# Nanobody recognition of tail tubular protein A

The target was the bacterial tail tubular protein A: MATKIDLVSAALVLIGDTPINSLIGNSRAQQVANALYDSIVKNELTKHRWGFARAKAQLALTTEVPVDQEWQSIYQLPADILFLIKLYPSVNYQIYGNKVYTNNTGPLYCDYIYDVPEANWPFYFSKMIEYALAKDFATSIRDSSASRVEMSAEYVNASRMARYTDSQQYPITPITSNPFVNVRY

The starting nanobody, numbered sequentially like the target, was: QVQLVESGGGLVQAGGSLRLSCAASGFTSQRYRIGWYRQAPGKEREFVAAIALIGGITYYADSVKGRFTISRDNAKNTVYLQMNSLKPEDTAVYYCAVDLELGDLDEGDYDYWGQGTQVTVSS

Computed backbone of the complex, before any changes:
């Protein structure tokens, strides 16, 4: 089970810096971590179709009435969505904010990537994130091109292994076999 | 008809700036990610930057991080690539692409591609 501080500290150690016990403060490491962590994590969660980050849900039909009369219905996307993979049934739609506008009036389901909390990350993903942080911290904290190059190489290896390991734990299942079950993988 | 139209390319001196635009039209799905790729003569096409519709998540290749900024104007359905501190190594044809399936960024396995716009950075 990983925490934000554990991941940041591991990344700092990888580039030869001191681990931290808090993100509250004004050190260079704290400022850089607070500025970069969320964007790096969200990027990595959406760079690949991670099986552990996929979910399926039935979208809630809202009581709102579309104002432009092009659409009949408004459905609510999950609050933690990062990427919409597909809707079921297949319909024409538009997304405004966190809502789906469509002419579908029955049940509507989605397949999506969500913002998985660090506590729920598999080990292979946590290790990859440590290197992803370390490669950016190498230049932002240490101003070291050499450390950046070294950490980037480690990141590439960790990312390849993470994608391989994830595909072994979450084999691709044809969507037509069971597309309407609410699941978290 | 799905169309991606790039603009803003040209000749610029090293250290200069350019802003590329990608106007997207004809899509019936709005779950996509729009990206920029580039290809120099004799080289493979490489990822540059991308932006997702949901959440506004941005992605950058290491070679351009800190120098390039991608942004999206949803009202105009247009994606911009602001390129600062340009280097001769940035010389390439820049392509806009749409990813409907959340493919791996490094693989360049995107559904729709524009025609490309030339960027030339002189010494």
């Amino acid at each position: 089970m990983a925490t934000k501080i554990d991941l940041v500290s591991a990344a700092l150690v990888l580039i030869g810096d001191t681990p931290i016990n808090s993100l509250i403060g004004n050190s260079r490491a704290q400022q850089v971590a607070n500025a970069l962590y969320d964007s790096i994590v969200k990027n990595e969660l959406t760079k690949h179709r991670w099986g552990f980050a996929r979910a399926k849900a039935q979208l809630a039909l809202t009581t709102e009435v579309p104002v432009d009369q092009e659409w009949q219905s408004i459905y609510q996307l999950p609050a933690d969505i990062l990427f919409l993979i597909k809707l079921y049934p297949s319909v024409n739609y538009q997304i405004y904010g966190n809502k789906v506008y469509t002419n579908n009036t029955g049940p509507l389901y989605c397949d999506y990537i969500y913002d998985v909390p660090e506590a729920n990350w598999p080990f292979y993903f946590s290790k990859m994130i440590e290197y992803a942080l370390a490669k950016d911290f190498a230049t932002s904290i240490r101003d070291s091109s050499a450390s950046r190059v070294e950490m980037s190489a480690e990141y590439v290896n960790a990312s390849r292994m993470a994608r391989y390991t994830d595909s072994q734990q979450y084999p691709i299942t044809p969507i037509t076999s069971n597309p309407f079950v609410n699941v978290r993988y | 008809q799905v169309q991606l139209v790039e603009s803003g390319g040209g000749l610029v001196q090293a250290g200069g700036s350019l802003r590329l635009s990608c106007a997207a039209s004809g899509f019936t799905s709005q779950r996509y990610r729009i990206g920029w790729y580039r290809q120099a003569p004799g080289k493979e096409r490489e990822f540059v930057a991308a932006i997702a519709l949901i959440g506004g998540i941005t992605y950058y290749a290491d070679s351009v991080k800190g120098r390039f900024t991608i942004s999206r104007d949803n009202a105009k359905n247009t994606v911009y690539l602001q390129m600062n501190s340009l280097k001769p190594e940035d010389t390439a044809v820049y392509y806009c692409a749409v990813d409907l399936e959340l493919g791996d960024l490094d693989e360049g396995d995107y559904d729709y591609w524009g025609q490309g716009t030339q960027v030339t950075v002189s010494s």

All structures and binding outcomes described here came from computation, not measurement.

## p.Tyr32Gln and p.Thr58Leu

In the starting binder, Tyr32 of CDR1 had no steady target contact, while the backbone of Thr58 in CDR2 hydrogen-bonded to target Asn43. The candidate replacing both was strongly favored by the calculation and became the running best.

Gln32 lay against target Phe83 and hydrogen-bonded to target Tyr93, whereas Leu58 only grazed Asn43. The flexible amide may have reached a polar partner that the rigid ring could not, although the two replacements were not tested separately.

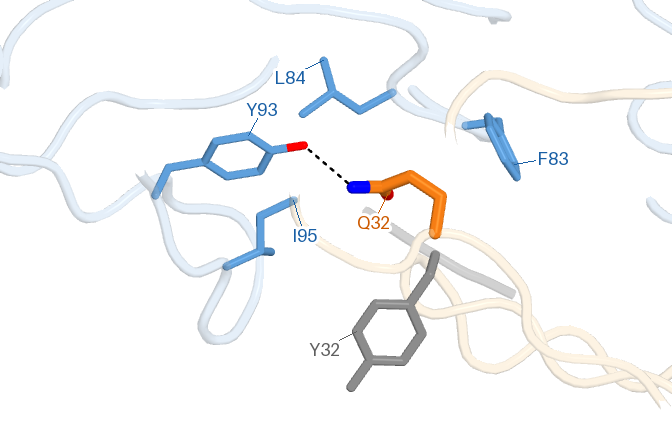
The p.Tyr32Gln site, with the old side chain gray, the new one orange, and target Phe83, Leu84, Tyr93 and Ile95 blue. The close-ups each come from a single predicted structure, whose polar contacts are dashed; the text counts only contacts that most of the models share.

## p.Arg33Met and p.Ile57Tyr

Binder Arg33 hydrogen-bonded to the backbone of target Thr46 and rested on Phe83; binder Ile57 brushed target Lys42, Asn43, Thr46 and Leu82. Replacing them brought a large predicted loss, and this candidate, like any that fell behind, was discarded.

No reliable binding arrangement emerged. Methionine could not have reproduced arginine's hydrogen bond, and tyrosine may have been too bulky.

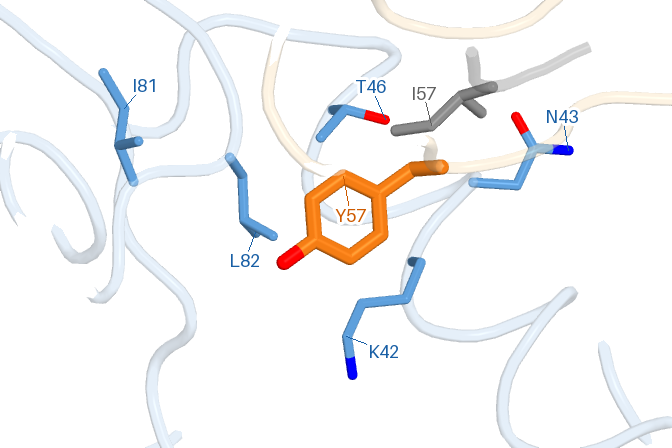
The p.Ile57Tyr site with target Lys42, Asn43, Thr46, Ile81 and Leu82.

## p.Arg33His, p.Leu100Ile and p.Leu102Phe

These replacements involved Arg33 and two CDR3 leucines. Leu100 skimmed target residues 83–85, and Leu102 nestled among target Thr46, His48, Arg49, Phe83 and Ile113. The candidate came out far behind in the prediction.

Its position on the target was uncertain. Histidine may have lacked the reach to bond with Thr46, or phenylalanine may have crowded its neighbors.

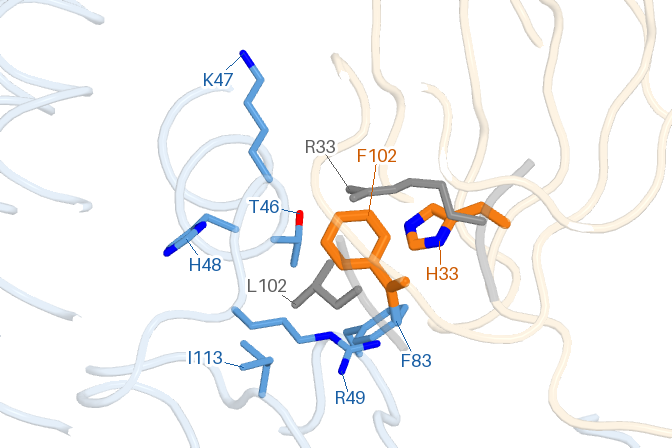
The p.Leu102Phe and p.Arg33His sites with target Thr46, His48, Arg49, Phe83 and Ile113.

## p.Gln32Phe and p.Gly55Ala

Binder Gln32 engaged target Phe83 and Tyr93, while Gly55 in CDR2 had no lasting partner. The pair of replacements was predicted to be harmful.

Ala55 met target Leu82, but Phe32 lost the Tyr93 hydrogen bond and scarcely reached Phe83. Binder Arg33 and Ile54 also left Phe83. Like the original tyrosine, an aromatic ring seemed to fit here less well than glutamine.

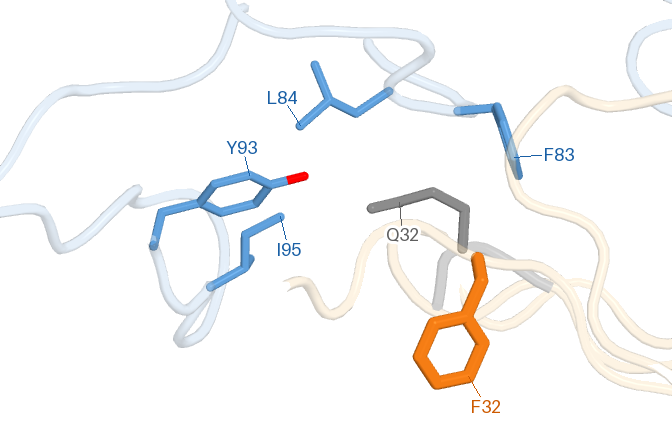
The p.Gln32Phe site with target Phe83, Leu84, Tyr93 and Ile95.

## p.Arg31Pro, p.Leu53Trp and p.Leu102Gly

Binder Arg31 had no stable contact by this stage, Leu53 leaned on target Ile95, and Leu102 occupied the patch around target Arg49 and Phe83. This candidate was superior by the score and became the running best.

Pro31 also lacked a steady partner. Trp53 kept the packing against Ile95 and added a hydrogen bond to its backbone, something an indole NH can offer and leucine's side chain cannot. The Gly102 backbone bonded to target Arg49 and to the backbone of Ile85, perhaps because losing the side chain let the loop approach more closely. The credit could not be divided among the three.

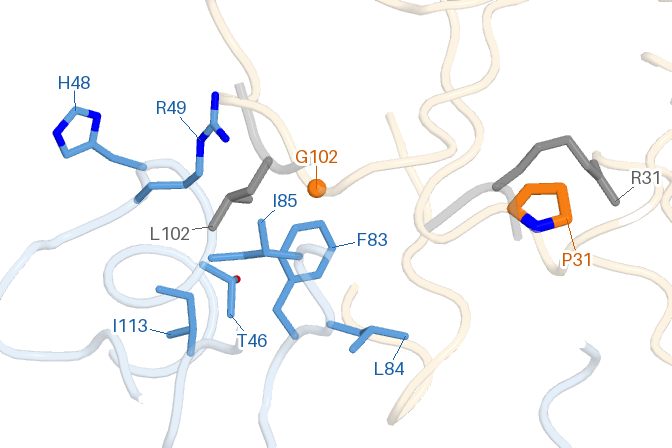
The p.Leu102Gly and p.Arg31Pro sites with target Thr46, His48, Arg49, Phe83, Leu84, Ile85 and Ile113.

## p.Asp104Leu and p.Leu105Glu

In CDR3, Asp104 hydrogen-bonded to target His48 and the backbone of Arg49. Leu105 lay along target Lys47, their backbones hydrogen-bonded. The calculation strongly disfavored the candidate.

Leu104 merely rested on Arg49 and Glu105 on His48, with those hydrogen bonds gone. Binder Trp53 also left target Ile95. The acidic group apparently could not do the same job one position along.

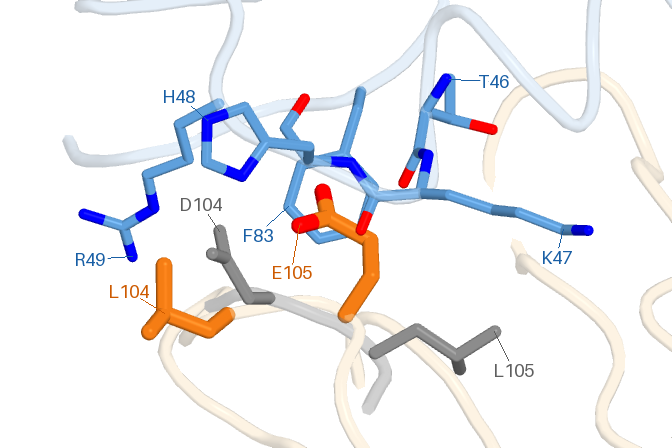
The p.Asp104Leu and p.Leu105Glu sites with target Thr46, Lys47, His48, Arg49 and Phe83.

## p.Asp104Gly and p.Gly108Glu

Binder Asp104, the partner of target His48 and Arg49, was replaced together with Gly108, a CDR3 residue without steady contacts. The result was a predicted loss.

Gly104 made only glancing contact with target Lys47 and His48, Glu108 found no partner, and binder Trp53 again lost target Ile95. Removing the aspartate's hydrogen bonds was a plausible cause.

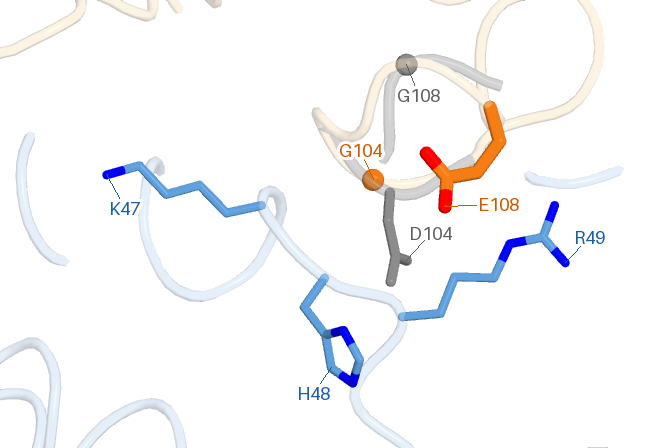
The p.Asp104Gly and p.Gly108Glu sites with target Lys47, His48 and Arg49.

## p.Ile54Val, p.Ile57Ser and p.Leu58Met

Within CDR2, Ile54 sat against target Ile81 and Ile95, Ile57 touched target Asn43, and the Leu58 backbone bonded to that same asparagine. The candidate was far inferior by the score.

Val54 reached target Leu77, Ile81, Leu84 and Ile95, and Met58 kept the backbone bond. Ser57, however, made only faint contact, and binder Trp53 lost Ile95. The smaller side chains may have shifted the loop at tryptophan's expense.

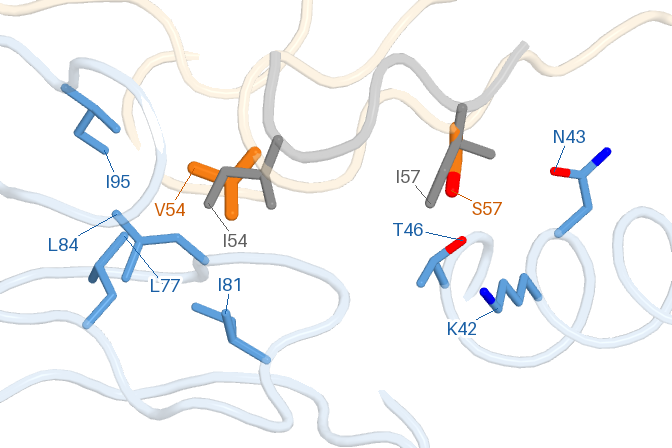
The p.Ile54Val and p.Ile57Ser sites with target Lys42, Asn43, Thr46, Leu77, Ile81, Leu84 and Ile95.

## p.Ile34Met and p.Leu58Thr

Ile34 in CDR1 had no persistent target contact, and binder Leu58 held target Asn43 through its backbone. This candidate, which restored the original threonine, came out ahead in the prediction and became the running best.

Met34 gained no contact and Thr58 kept the same bond, while a few contacts elsewhere disappeared, including that between binder Gly102 and target Arg49. The contacts did not explain the gain.

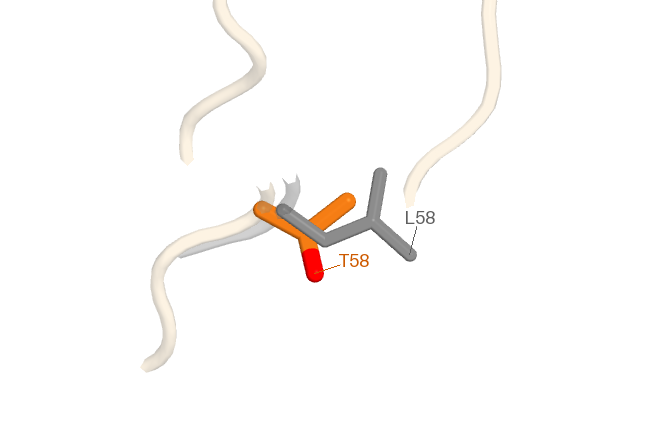
The p.Leu58Thr site, with no target residue near enough to be drawn.

## p.Thr58Lys and p.Tyr59Glu

Beside the Thr58 backbone bond, binder Tyr59 covered target Asn43, Thr46 and Lys47 and hydrogen-bonded to Thr46. Introducing charges at both positions was predicted to be very harmful.

The complex could not be modelled with confidence. Glutamate probably could not substitute for the broad ring lying on this helix, although Lys58 may have contributed.

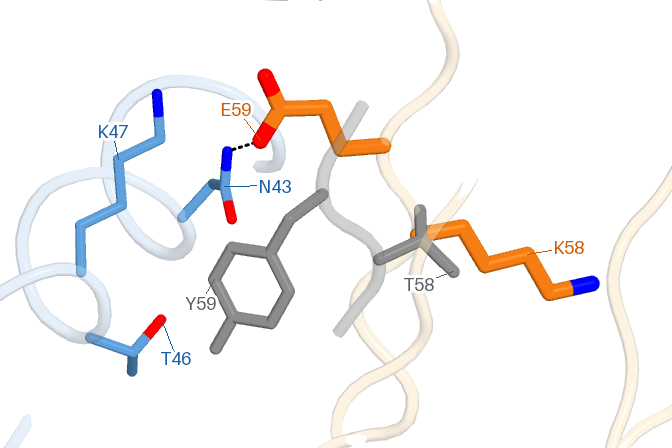
The p.Tyr59Glu and p.Thr58Lys sites with target Asn43, Thr46 and Lys47.

## p.Ser29Ala and p.Gly102Ala

Ser29 in CDR1 touched target Tyr93 and hydrogen-bonded to its backbone, while binder Gly102 paired with the backbone of target Ile85. With alanine at both sites, the candidate fell far behind in the prediction.

Ala29 kept the packing but lost the bond. Ala102 touched target Phe83 and Ile85 and bonded to Arg49, but the Ile85 backbone pairing vanished, as did a salt bridge between binder Asp104 and target Arg49. Even a methyl group may have displaced CDR3.

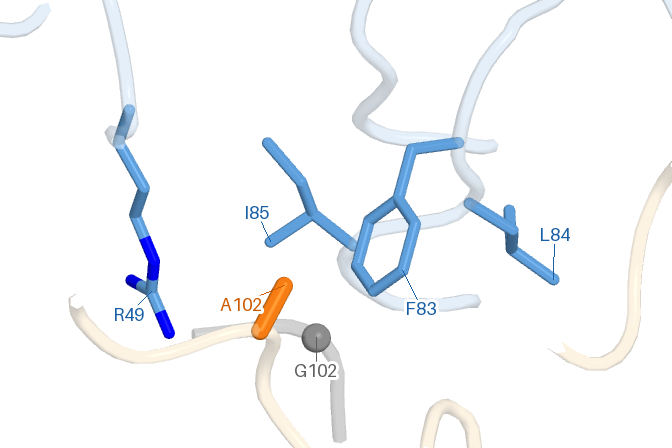
The p.Gly102Ala site with target Arg49, Phe83, Leu84 and Ile85.

## p.Ser29Met, p.Arg33Lys and p.Tyr59His

All three original binder residues formed hydrogen bonds: Ser29 with target Tyr93, and Arg33 and Tyr59 with target Thr46. A large predicted loss followed their replacement.

No dependable structure of the complex was obtained. Lysine kept arginine's charge and histidine kept a ring, but both were shorter than the residues they replaced, which may have put Thr46 out of reach.

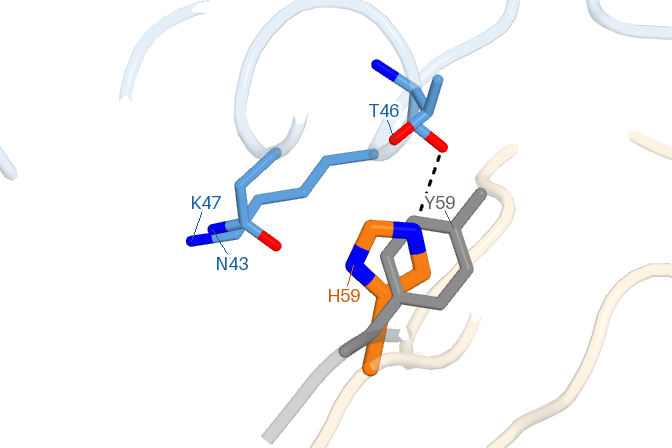
The p.Tyr59His site with target Asn43, Thr46 and Lys47.

## p.Ile54Phe and p.Tyr59Trp

Binder Ile54 fitted against target Ile81, Leu84 and Ile95, and Tyr59 lay on target Asn43, Thr46 and Lys47. Enlarging both was disfavored by the calculation.

Phe54 exchanged Leu84 and Ile95 for target Leu77, Leu82 and Asn98. Trp59 kept tyrosine's contacts and added target Phe83 and a bond to the Asn43 backbone, but binder Asp104 lost its salt bridge. The added contacts may not have offset the displaced ones.

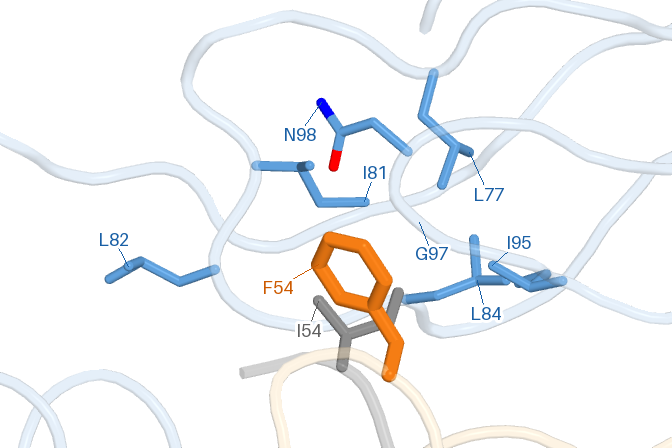
The p.Ile54Phe site with target Leu77, Ile81, Leu82, Leu84, Ile95 and Asn98.

## p.Ser29Tyr, p.Arg33Lys and p.Gly103Ala

Binder Ser29 and Arg33 held the backbones of target Tyr93 and Thr46, respectively, while Gly103 in CDR3 lightly touched target Arg49 and Phe83. By the score, this candidate was greatly inferior.

Its binding geometry remained unresolved. Every candidate lacking Arg33 had ended this way, suggesting a need for the guanidinium group, though each also carried other replacements.

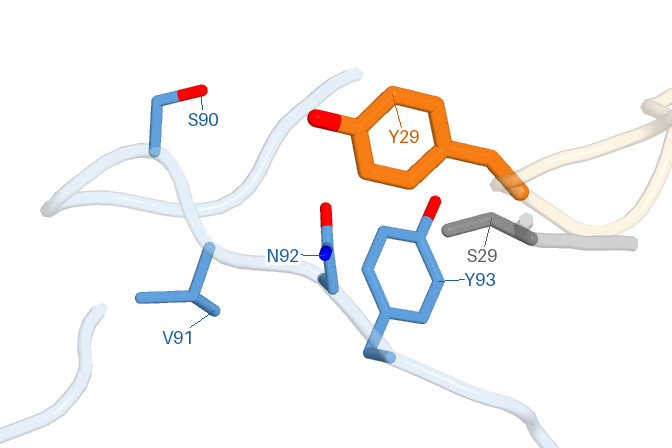
The p.Ser29Tyr site with target Ser90, Val91, Asn92 and Tyr93.

## p.Gln30Asn and p.Asp104Leu

Gln30 in CDR1 rested on target Ile95 and bonded to its backbone. Binder Asp104 hydrogen-bonded to target His48 and Arg49 and formed a salt bridge with the latter. The calculation weighed heavily against this candidate.

Asn30 preserved the bond while moving its packing to target Gln94, but Leu104 only touched His48. Binder Glu101 lost target Lys86, and Gly102 lost its pairing with target Ile85. Without the carboxylate, CDR3 appeared to settle differently.

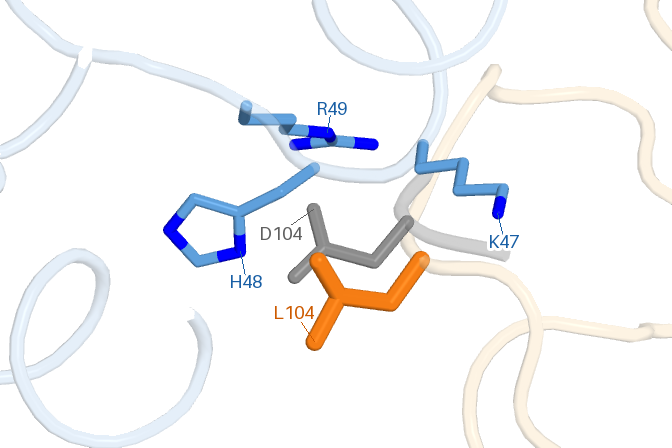
The p.Asp104Leu site with target Lys47, His48 and Arg49.

## p.Gly102Leu and p.Asp104Gly

Binder Gly102 paired with the target Ile85 backbone, and Asp104 engaged target His48 and Arg49. Replacing the two was predicted to do substantial harm.

Leu102 regained much of its earlier packing and bonded to Arg49, but lost Ile85. Gly104 hardly touched the target, and binder Leu105 lost its backbone bond to target Lys47. Hydrophobic contact seemed a poor exchange for this polar network.

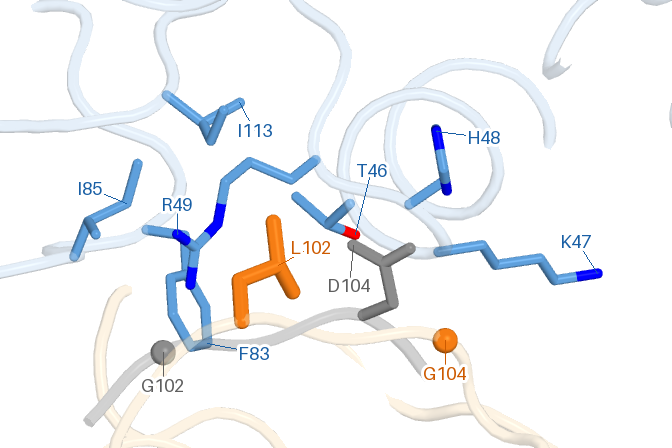
The p.Gly102Leu and p.Asp104Gly sites with target Lys47, His48, Arg49, Phe83, Ile85 and Ile113.

## p.Gln32Phe, p.Met34Val and p.Leu105Phe

Binder Gln32 touched target Phe83 and Leu84 and bonded to Tyr93, Met34 had no steady contact, and Leu105 ran along target Lys47. The prediction placed the candidate far behind.

No trustworthy placement was found. Phe32 could not have supplied glutamine's hydrogen bond, but the other replacements may have mattered too.

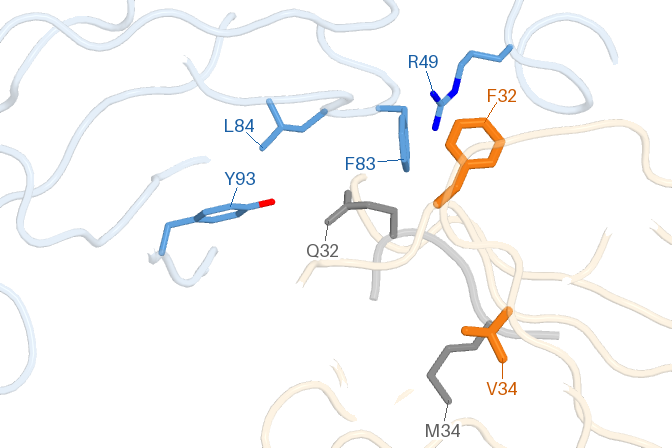
The p.Gln32Phe and p.Met34Val sites with target Arg49, Phe83, Leu84 and Tyr93.

## What the target wanted from a binder

The best design overall was the candidate that added p.Ile34Met and p.Leu58Thr: QVQLVESGGGLVQAGGSLRLSCAASGFTSQPQRMGWYRQAPGKEREFVAAIAWIGGITYYADSVKGRFTISRDNAKNTVYLQMNSLKPEDTAVYYCAVDLEGGDLDEGDYDYWGQGTQVTVSS

It differed from the start by p.Arg31Pro, p.Tyr32Gln, p.Ile34Met, p.Leu53Trp and p.Leu102Gly. The calculation strongly favored it over the starting nanobody and modelled its interface with confidence.

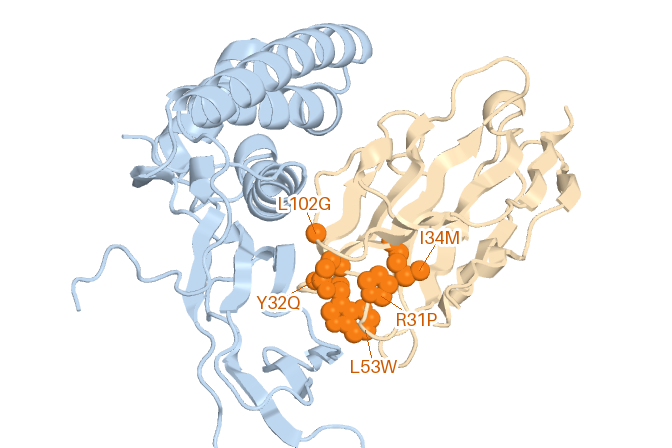
The final complex, with the target pale blue, the binder pale orange and the side chains differing from the start as orange spheres.

The predictions favored a binder that hydrogen-bonded to the target's exposed backbone and packed closely around those bonds. Along target residues 92–95, this meant polar side chains at binder Thr28, Ser29, Gln30 and Gln32, with Trp53 offering both a donor and a broad surface to target Ile95. A medium-sized aliphatic residue, binder Ile54, suited the hydrophobic patch of target Ile81, Leu84 and Ile95. Around target Thr46, the preferred binder residues were the long donor Arg33 and the aromatic Tyr59.

In CDR3, the predictions favored glycine at 102 beside the target Ile85 backbone, acidic Glu101 and Asp104 facing target Lys86 and Arg49, and Leu105 along target Lys47. The binder framework added untested salt bridges, from Asp62 to target Lys135 and Arg148 and from Lys65 to target Asp136.

Because replacements always came in groups, the cautions were inferences. The predictions argued against replacing binder Arg33, Ser29, Tyr59 or Asp104, placing a ring at 32, or restoring a side chain at 102. Extra packing did not appear to repay the loss of a well-placed hydrogen bond or salt bridge.